The target was a DUF397 domain-containing protein from Spongiactinospora, and the sequence used may represent one domain of it. The site was made up largely of loops, together with strand residues and a little helix. The binder was a 126-residue nanobody (VHH), numbered here sequentially rather than by an antibody scheme.

Target sequence: MGNNNGRIKVEVSPLGTGRWLRIWEISDPTSAGVHMSRAGFTTWLEAVKEGAFTPEEHYDLLRLNIGDLVAGARTTVVTTPASWKRFVADAEKGHFDEYTART

Starting nanobody: QVQLQESGGGLVAAGGSLRLSCAASGNVDSIEIIGWYRQAPGKERELVASIVSFGNTLYADSVKGRFTISRDNAKNTVYLAMASLKPEDTAVYYCAAMPKDSDDDDVVDPEGYDYWGQGTQVTVSS

This is the structural model for those sequences.
């Protein structure tokens, strides 16, 4: 992973308990991000790795409409094509596997 | 210990509306998620909607756009506003709560919900 200002970050959410993750674009400092359970993240990450998830295009940006089980998340992660391409590549290399469900 | 009490079920014509209530009492600060499950005859219990302590909401695809979950923290009560009801929505609706100390990462797994209400029947006539 290169050192640039834009990327999609996955972290344990500071909200709730340890079963929640925050996914956000770090170049957007106003973003609350999406808070998603580890189980929901596991399902979504698999879809990303399989090429089954396609971000929505919005002008020159991408919108990730994600949430647990269903597409009912109230917040959308807005990111760039560059951040998304990097995220997918890192996901395929297993960089986010540590965040999957605690089984 | 937490107790959950549902109300607001009944008979309604297709296209109609109902609002279910789930009043929580006892150690309510120990709860992370309150949600609604439903079970139709011969079917498994399924998540309908839930609300998390930090405000996030989840909905089953089958009810998205028709149902709205909300919370009144002053009353420790969660509401399910149901609109555009269909005969397929006919079921017993259960309020359920997942404690903060649950080991279950799957927020839709009913096994992770330690507290359940008695259920309230919703019947939607054609």
């Amino acid at each position: 992973m290169g050192n640039n200002n834009g990327r999609i970050k996955v972290e344990v959410s500071p909200l709730g308990t340890g079963r929640w993750l925050r996914i956000w674009e770090i170049s957007d400092p106003t973003s609350a991000g999406v808070h998603m359970s580890r189980a929901g993240f596991t399902t979504w990450l698999e879809a990303v790795k399989e090429g089954a998830f396609t971000p929505e295009e919005h002008y020159d940006l991408l919108r990730l409409n994600i949430g647990d089980l269903v597409a009912g998340a109230r917040t959308t992660v807005v990111t760039t094509p560059a951040s998304w391409k990097r995220f997918v590549a890192d996901a395929e290399k297993g960089h986010f596997d540590e965040y999957t469900a605690r089984t | 210990q937490v107790q959950l009490q549902e109300s607001g079920g009944g008979l309604v014509a297709a296209g109609g509306s109902l609002r279910l209530s789930c009043a929580a009492s006892g150690n309510v600060d120990s709860i992370e998620i309150i949600g609604w499950y439903r079970q139709a005859p011969g079917k498994e219990r399924e998540l309908v909607a839930s609300i998390v302590s930090f405000g996030n909401t989840l909905y089953a695809d089958s009810v998205k756009g028709r149902f709205t979950i909300s919370r009144d923290n002053a009353k420790n009560t969660v509401y399910l506003a149901m609109a555009s009801l269909k005969p397929e929505d006919t079921a017993v609706y259960y309020c359920a709560a997942m404690p903060k100390d649950s080991d279950d990462d799957d927020v839709v797994d009913p096994e992770g919900y330690d507290y359940w209400g008695q259920g309230t029947q919703v019947t939607v006539s054609s």

All structures and binding effects were predicted from modelled interfaces, not measured. Each step mutated the nanobody and was compared with the parent, the best design up to that point.

## Step 1: Lys100 and Asp105

Mutating Lys100 to Tyr and Asp105 to Ser in CDR3 weakened predicted binding. Each mutation removed a charge, but neither the starting design nor the variant could be placed reliably on the target, so no contact explained the loss. The pair was discarded.

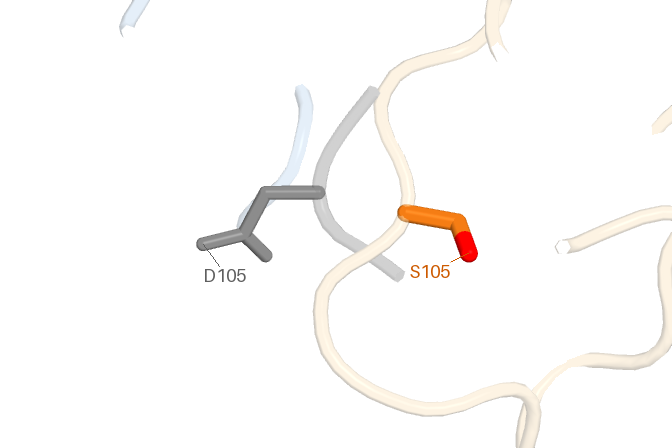
Asp105 to Ser, with the old binder laid onto the new pose, the old side chain gray and the new one orange; target residues, blue in the close-ups, were too distant to draw here. In every panel, a dashed line is a polar contact in that particular model; the text follows the consensus of the predictions, so the two can differ.

## Step 2: Val107

After Val107 to Pro in CDR3, modelled binding moved downward. Proline restricts the backbone and removes an amide hydrogen, which may not have suited this loop, although the binding mode remained too uncertain to tell. Valine was retained.

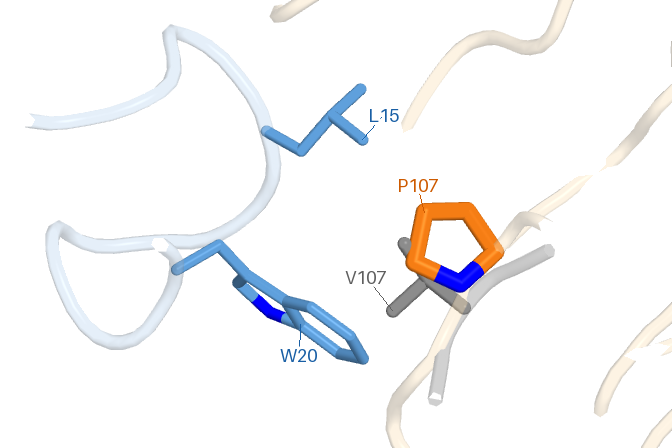
Val107 to Pro near target Leu15 and Trp20, with the old binder laid onto the new pose.

## Step 3: Ser102, Asp104 and Val108

The variant combining Ser102 to Asn, Asp104 to Ser and Val108 to Thr was computed to bind about as well as the parent. These small polar replacements in CDR3 left the orientation on the target unresolved and were not kept.

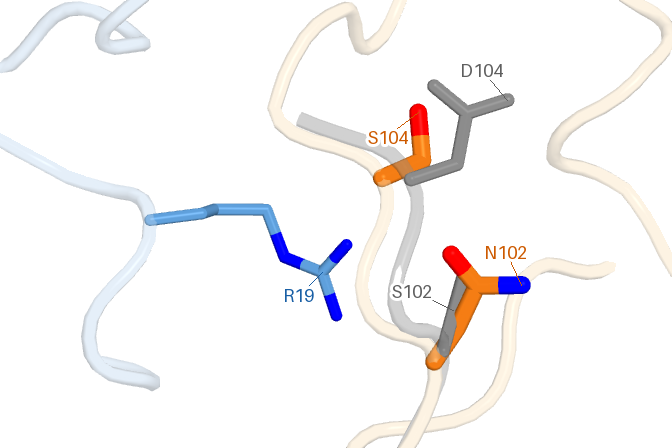
Asp104 to Ser and Ser102 to Asn, shown with target Arg19.

## Step 4: Glu32

According to the model, Glu32 to Ser in CDR1 probably lowered affinity. Serine lacks both the reach and the charge of glutamate, but without a dependable pose the loss could not be traced to a target partner. The starting design remained the parent.

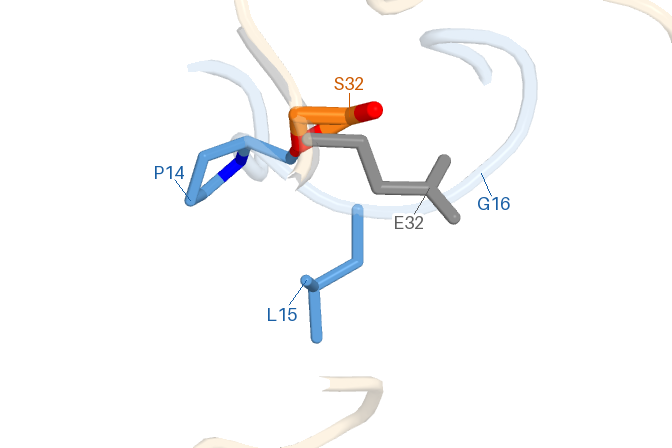
Glu32 to Ser near target Pro14, Leu15 and Gly16, with the old binder laid onto the new pose.

## Step 5: Thr57

Thr57 to Leu in CDR2 strengthened predicted binding, and the variant became the parent. The nanobody now adopted a well-defined pose. Leu57 itself only grazed target Ala71, too little to explain the gain, so the hydrophobic side chain may have acted indirectly, through the shape of CDR2.

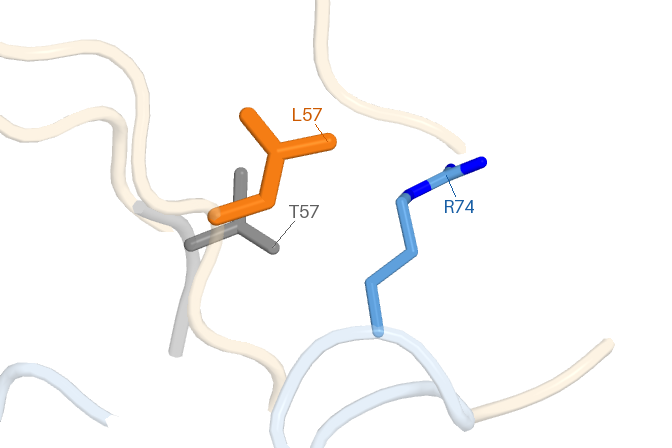
Thr57 to Leu, shown with target Arg74.

## Step 6: Phe54 and Asp106

With Phe54 to Tyr in CDR2 and Asp106 to Met in CDR3, modelled binding fell sharply. In the parent, Phe54 had packed against target Leu15, Gly16, Trp20 and His35, and Asp106 against target Ala39. The variant had no reliable pose and was dropped. An added hydroxyl on a largely nonpolar patch or a longer side chain beside the target helix could each have been responsible.

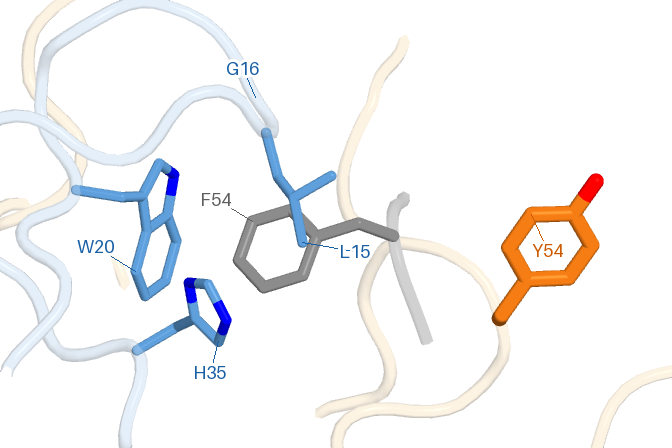
Phe54 to Tyr among target Leu15, Gly16, Trp20 and His35, with the variant laid onto the parent's pose.

## Step 7: Ser50

The Ser50 to His variant, altered in CDR2, was judged essentially neutral for predicted binding. Neither residue made a persistent contact with the target, so the larger ring seemed to be tolerated without finding a partner. The parent was unchanged.

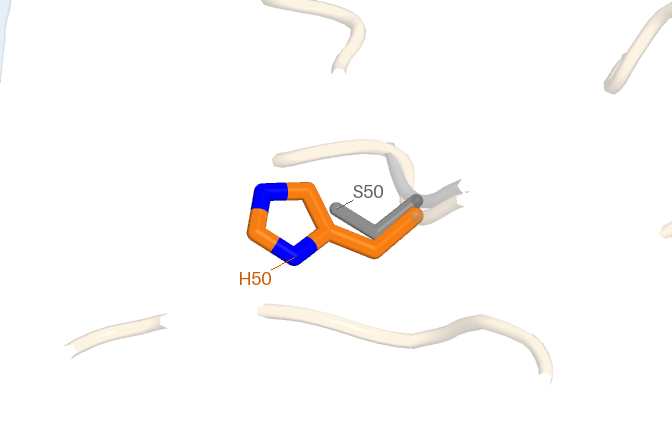
Ser50 to His, with no target residue near enough to be drawn.

## Step 8: Glu32, Val52 and Lys100

Together, Glu32 to Asp, Val52 to Thr and Lys100 to Glu probably reduced affinity, as modelled. In the parent, Glu32 of CDR1 had packed against and hydrogen-bonded to target Thr17 and Trp20, and formed a salt bridge with target Arg19. Val52 of CDR2 had rested on the same tryptophan, and Lys100 of CDR3 on the threonine.

The variant lost its defined pose and was rejected. Aspartate may have been too short to reach all of the glutamate's partners, but the charge reversal at position 100 could also have contributed.

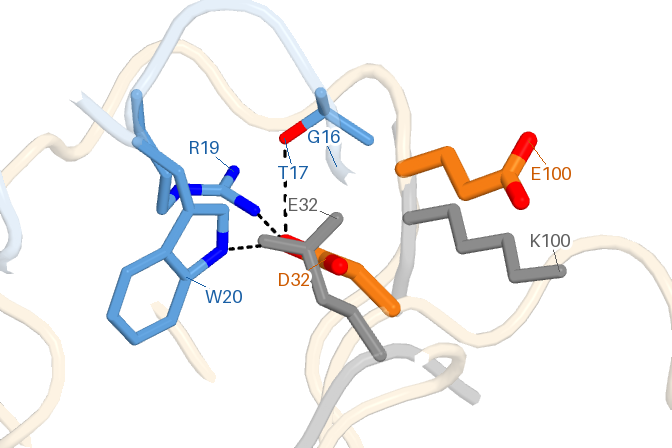
Glu32 to Asp and Lys100 to Glu, shown with target Gly16, Thr17, Arg19 and Trp20.

## Step 9: Tyr59 and Asp104

Tyr59 to Met in CDR2 and Asp104 to Ser in CDR3 strengthened predicted binding, and both were carried forward. Their own contacts hardly changed. Position 59 still brushed target Leu69 and Val70, and position 104 still hydrogen-bonded to target Arg19 through its main chain, a bond that needs no particular side chain.

Elsewhere, binder Met98 gained packing on target Arg19, and binder Asp105 gained a backbone-to-backbone hydrogen bond with target Ala39. Binder Asn56 lost its bond to the main chain of target His35. This suggested a better seating of CDR3, for which neither mutation could be credited alone.

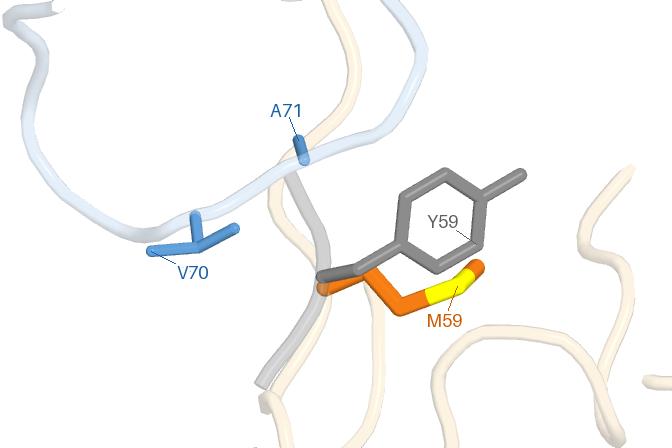
Tyr59 to Met beside target Val70 and Ala71.

## Step 10: Lys100 and Asp105

Following Lys100 to Asn and Asp105 to Gln, computed binding declined. Position 100 exchanged packing on target Thr17 for a main-chain hydrogen bond to target Arg19. Asp105 had packed against target Arg19, Arg38 and Arg102, bonded through its backbone to target Ser37 and Ala39, and formed a salt bridge with that Arg102.

Gln105 made only glancing contacts, so the longer, neutral side chain probably fitted this arginine-rich patch poorly, although its effect was not isolated. Binder Asn56 regained its bond to target His35, but the variant was set aside.

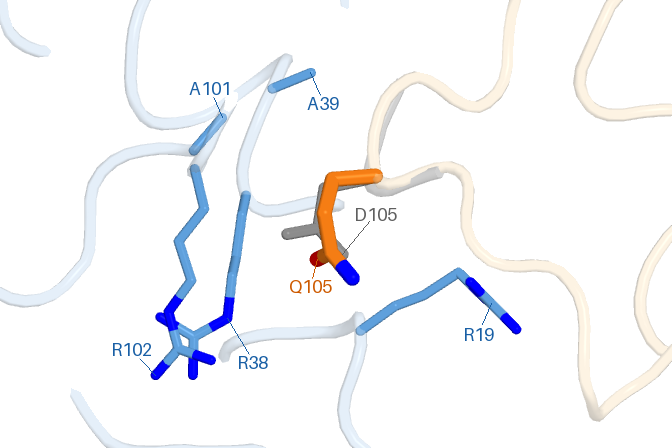
Asp105 to Gln among target Arg19, Arg38, Ala39, Ala101 and Arg102.

## Step 11: Ser53 and Phe54

The CDR2 variant carrying Ser53 to Ile and Phe54 to Asn was predicted to bind less well. Ser53 had made no lasting contact, and Ile53 merely skimmed target Gly16. Of the phenylalanine's target partners, Asn54 kept Leu15 but lost Gly16, Trp20 and His35. A small polar amide was probably a poor substitute for the broad nonpolar ring. The bond from binder Asn56 to target His35 again returned without compensating, and neither mutation was kept.

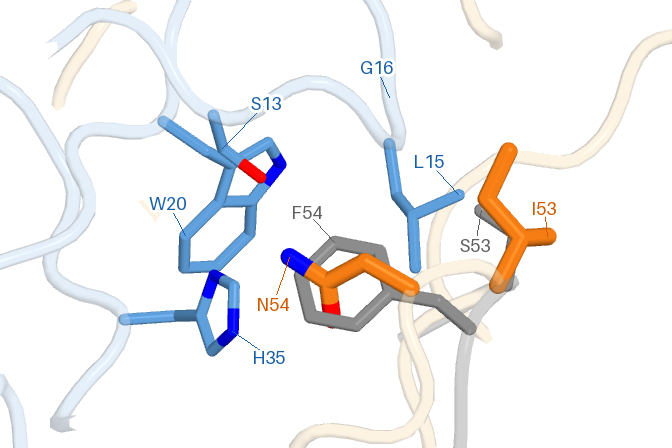
Phe54 to Asn and Ser53 to Ile, shown with target Leu15, Gly16, Trp20 and His35.

## Step 12: Glu32

The model indicated that Glu32 to Gln probably lowered affinity by a large margin. The pose became uncertain, leaving no evidence of the former hydrogen bonds to target Thr17 and Trp20. Glutamine preserves the length of glutamate but cannot form its salt bridge with target Arg19, so the negative charge appeared to be important. Glu32 was retained.

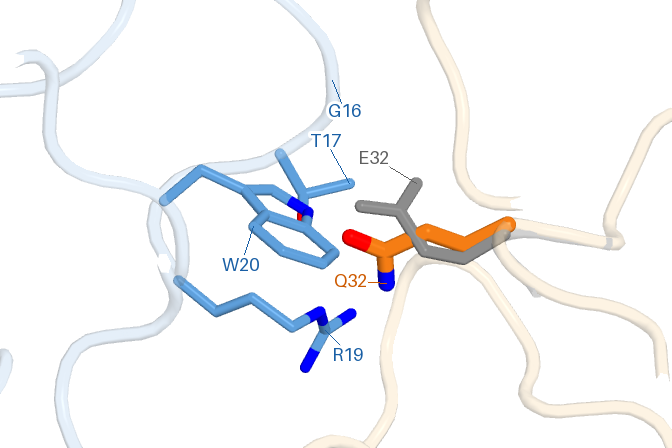
Glu32 to Gln near target Gly16, Thr17, Arg19 and Trp20, with the variant laid onto the parent's pose.

## Step 13: Ser50, Val52 and Leu58

Ser50 to His, Val52 to Thr and Leu58 to Gly, all in CDR2, strengthened predicted binding and gave the new parent. His50 packed against target Leu69, where serine had made no stable contact, and Thr52 preserved the packing of the similarly shaped valine on target Trp20. Leu58 had lightly touched target Asp68 and Leu69, whereas Gly58 brushed only the latter. Binder Met59 gained a backbone-to-backbone hydrogen bond with target Ala71.

Because His50 alone had been neutral in step 7, its new contact seemed to depend on context. Removing the leucine side chain may have let this target loop approach more closely, but the contributions were not separated.

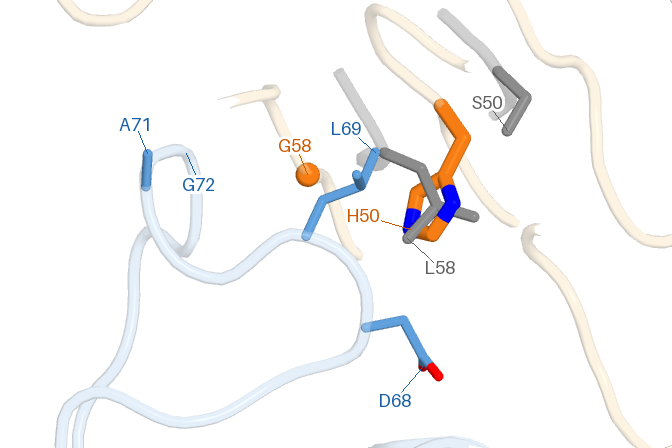
Leu58 to Gly and Ser50 to His, shown with target Asp68, Leu69, Ala71 and Gly72.

## Step 14: Asn56

After Asn56 to Asp in CDR2, modelled binding moved neither up nor down to any clear degree. Both residues lay at the fringe of target His35, where the added charge found no firm partner. Binder Met98 and Val107 lost their packing on target Arg19 and Ser37, respectively, at no evident cost. The mutation was not adopted.

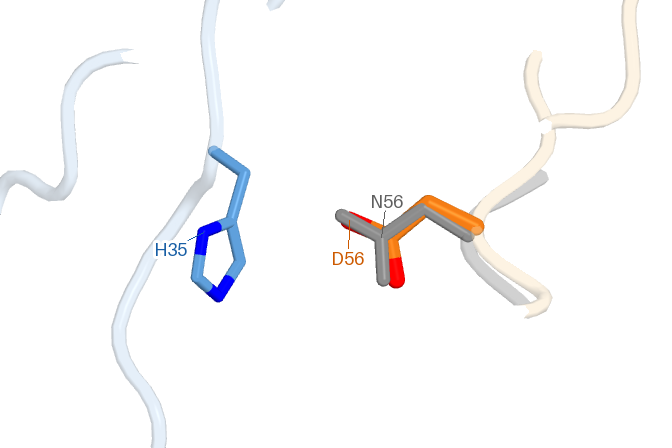
Asn56 to Asp beside target His35.

## Step 15: Gly58 and Asp106

The variant with Gly58 to Ser and Asp106 to Ser proved detrimental to predicted binding. Ser58 packed against target Leu69, which glycine had only brushed, while position 106 went from packing on target Ala39 to a marginal contact.

Binder His50 lost target Leu69, and both the backbone bond of binder Met59 and the packing of framework Lys64 on target Ala71 disappeared. New packing of binder Asp61 on target Val70 and the restored bond from binder Asn56 to target His35 did not offset this. Even a small side chain at position 58 may have displaced the target loop. The parent was kept.

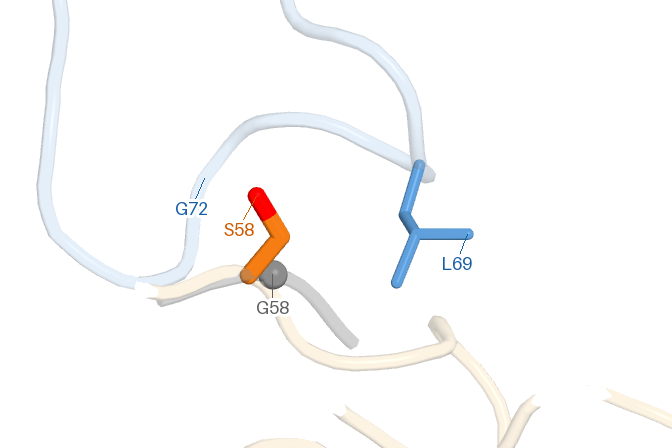
Gly58 to Ser, shown with target Leu69 and Gly72.

## Step 16: Asp106

By the model's estimate, Asp106 to Ser alone probably raised affinity substantially, and it was carried forward. The contacts did not explain the gain: Ser106 only grazed target Ser37 and Ala39, where aspartate had packed on the alanine, and binder Val107 lost its packing on target Ser37. Removing a charge that had no salt-bridge partner may have lowered the cost of shedding water from this acidic loop. The result also identified Gly58 to Ser as the damaging mutation in step 15.

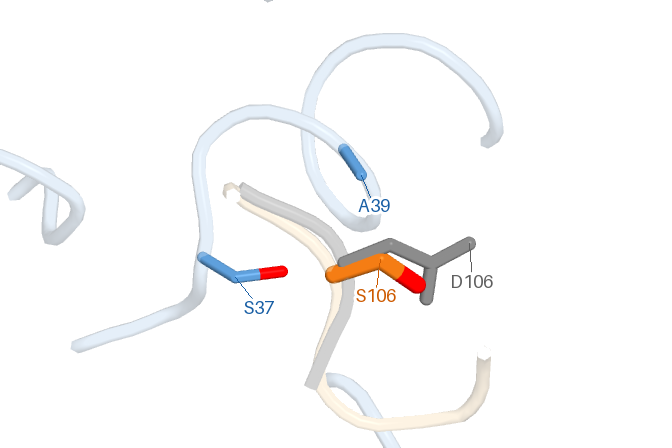
Asp106 to Ser beside target Ser37 and Ala39.

## Step 17: Asp105

Asp105 to Glu greatly weakened predicted binding and was rejected. Glu105 kept the backbone bonds to target Ser37 and Ala39 and the packing on target Arg38. It also reached target Ala101 and hydrogen-bonded to the main chain of target Arg102.

However, binder Glu32 lost its bond to the backbone of target Thr17, and binder Met98 lost its packing on target Arg19. Since the charge was unchanged, the extra methylene may have shifted the nanobody at the expense of these contacts.

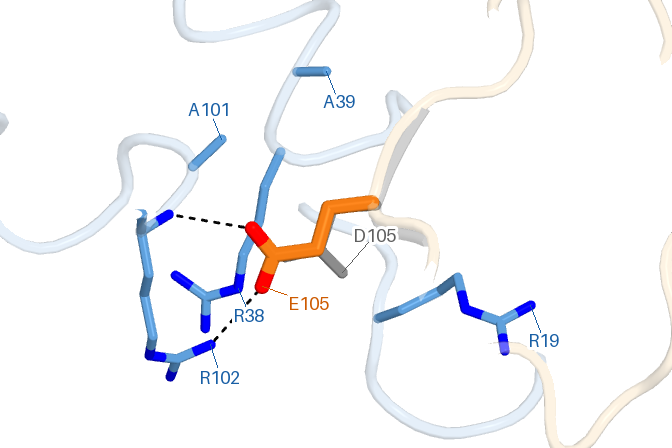
Asp105 to Glu among target Arg19, Arg38, Ala39, Ala101 and Arg102.

## The resulting design

The best design came from step 16. It had a confidently modelled interface and was predicted to bind far better than the starting nanobody. It carried Ser50 to His, Val52 to Thr, Thr57 to Leu, Leu58 to Gly, Tyr59 to Met, Asp104 to Ser and Asp106 to Ser.

Final nanobody: QVQLQESGGGLVAAGGSLRLSCAASGNVDSIEIIGWYRQAPGKERELVAHITSFGNLGMADSVKGRFTISRDNAKNTVYLAMASLKPEDTAVYYCAAMPKDSDSDSVVDPEGYDYWGQGTQVTVSS

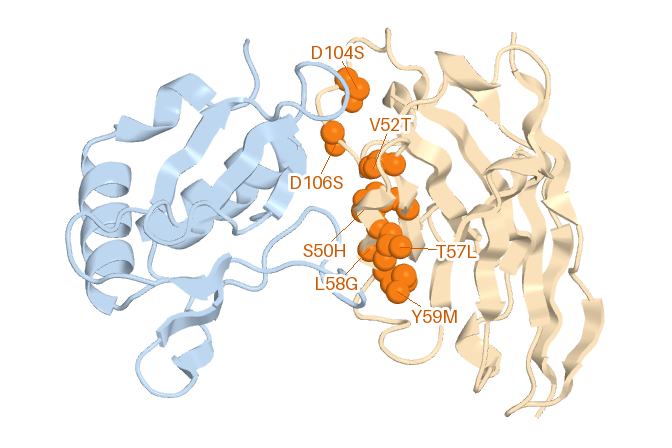
The whole final complex, with the target pale blue, the binder pale orange and the side chains that differ from the start as orange spheres.

## What the predictions favored

The interface centered on target Thr17, Arg19 and Trp20. Here the predictions favored glutamate at binder position 32, apparently for both its charge and its reach. Binder Ile33, Thr52, Phe54 and Val107 packed around the tryptophan, with the phenylalanine also covering target Leu15 and Gly16. Target Arg19 was held by packing from binder Met98 and by main-chain bonds from binder Lys100, Ser102 and Ser104.

At target Ser37, Arg38 and Ala39, the preference was for aspartate at binder position 105 and a small, neutral serine at 106. At the target loop from Leu69 to Gly72, it was for glycine at binder position 58, alongside packing from binder Leu47, His50, Met59 and Lys64 and a backbone bond from that methionine. Leucine was favored over threonine at binder position 57, despite little direct contact.

The predictions argued against neutralizing Glu32, lengthening Asp105, placing serine at position 58 or introducing proline at 107. Replacements of Phe54 and Lys100 also fared poorly, though they were only tested alongside other mutations. Added contacts at a mutated residue were a poor guide to predicted affinity when established contacts were lost elsewhere.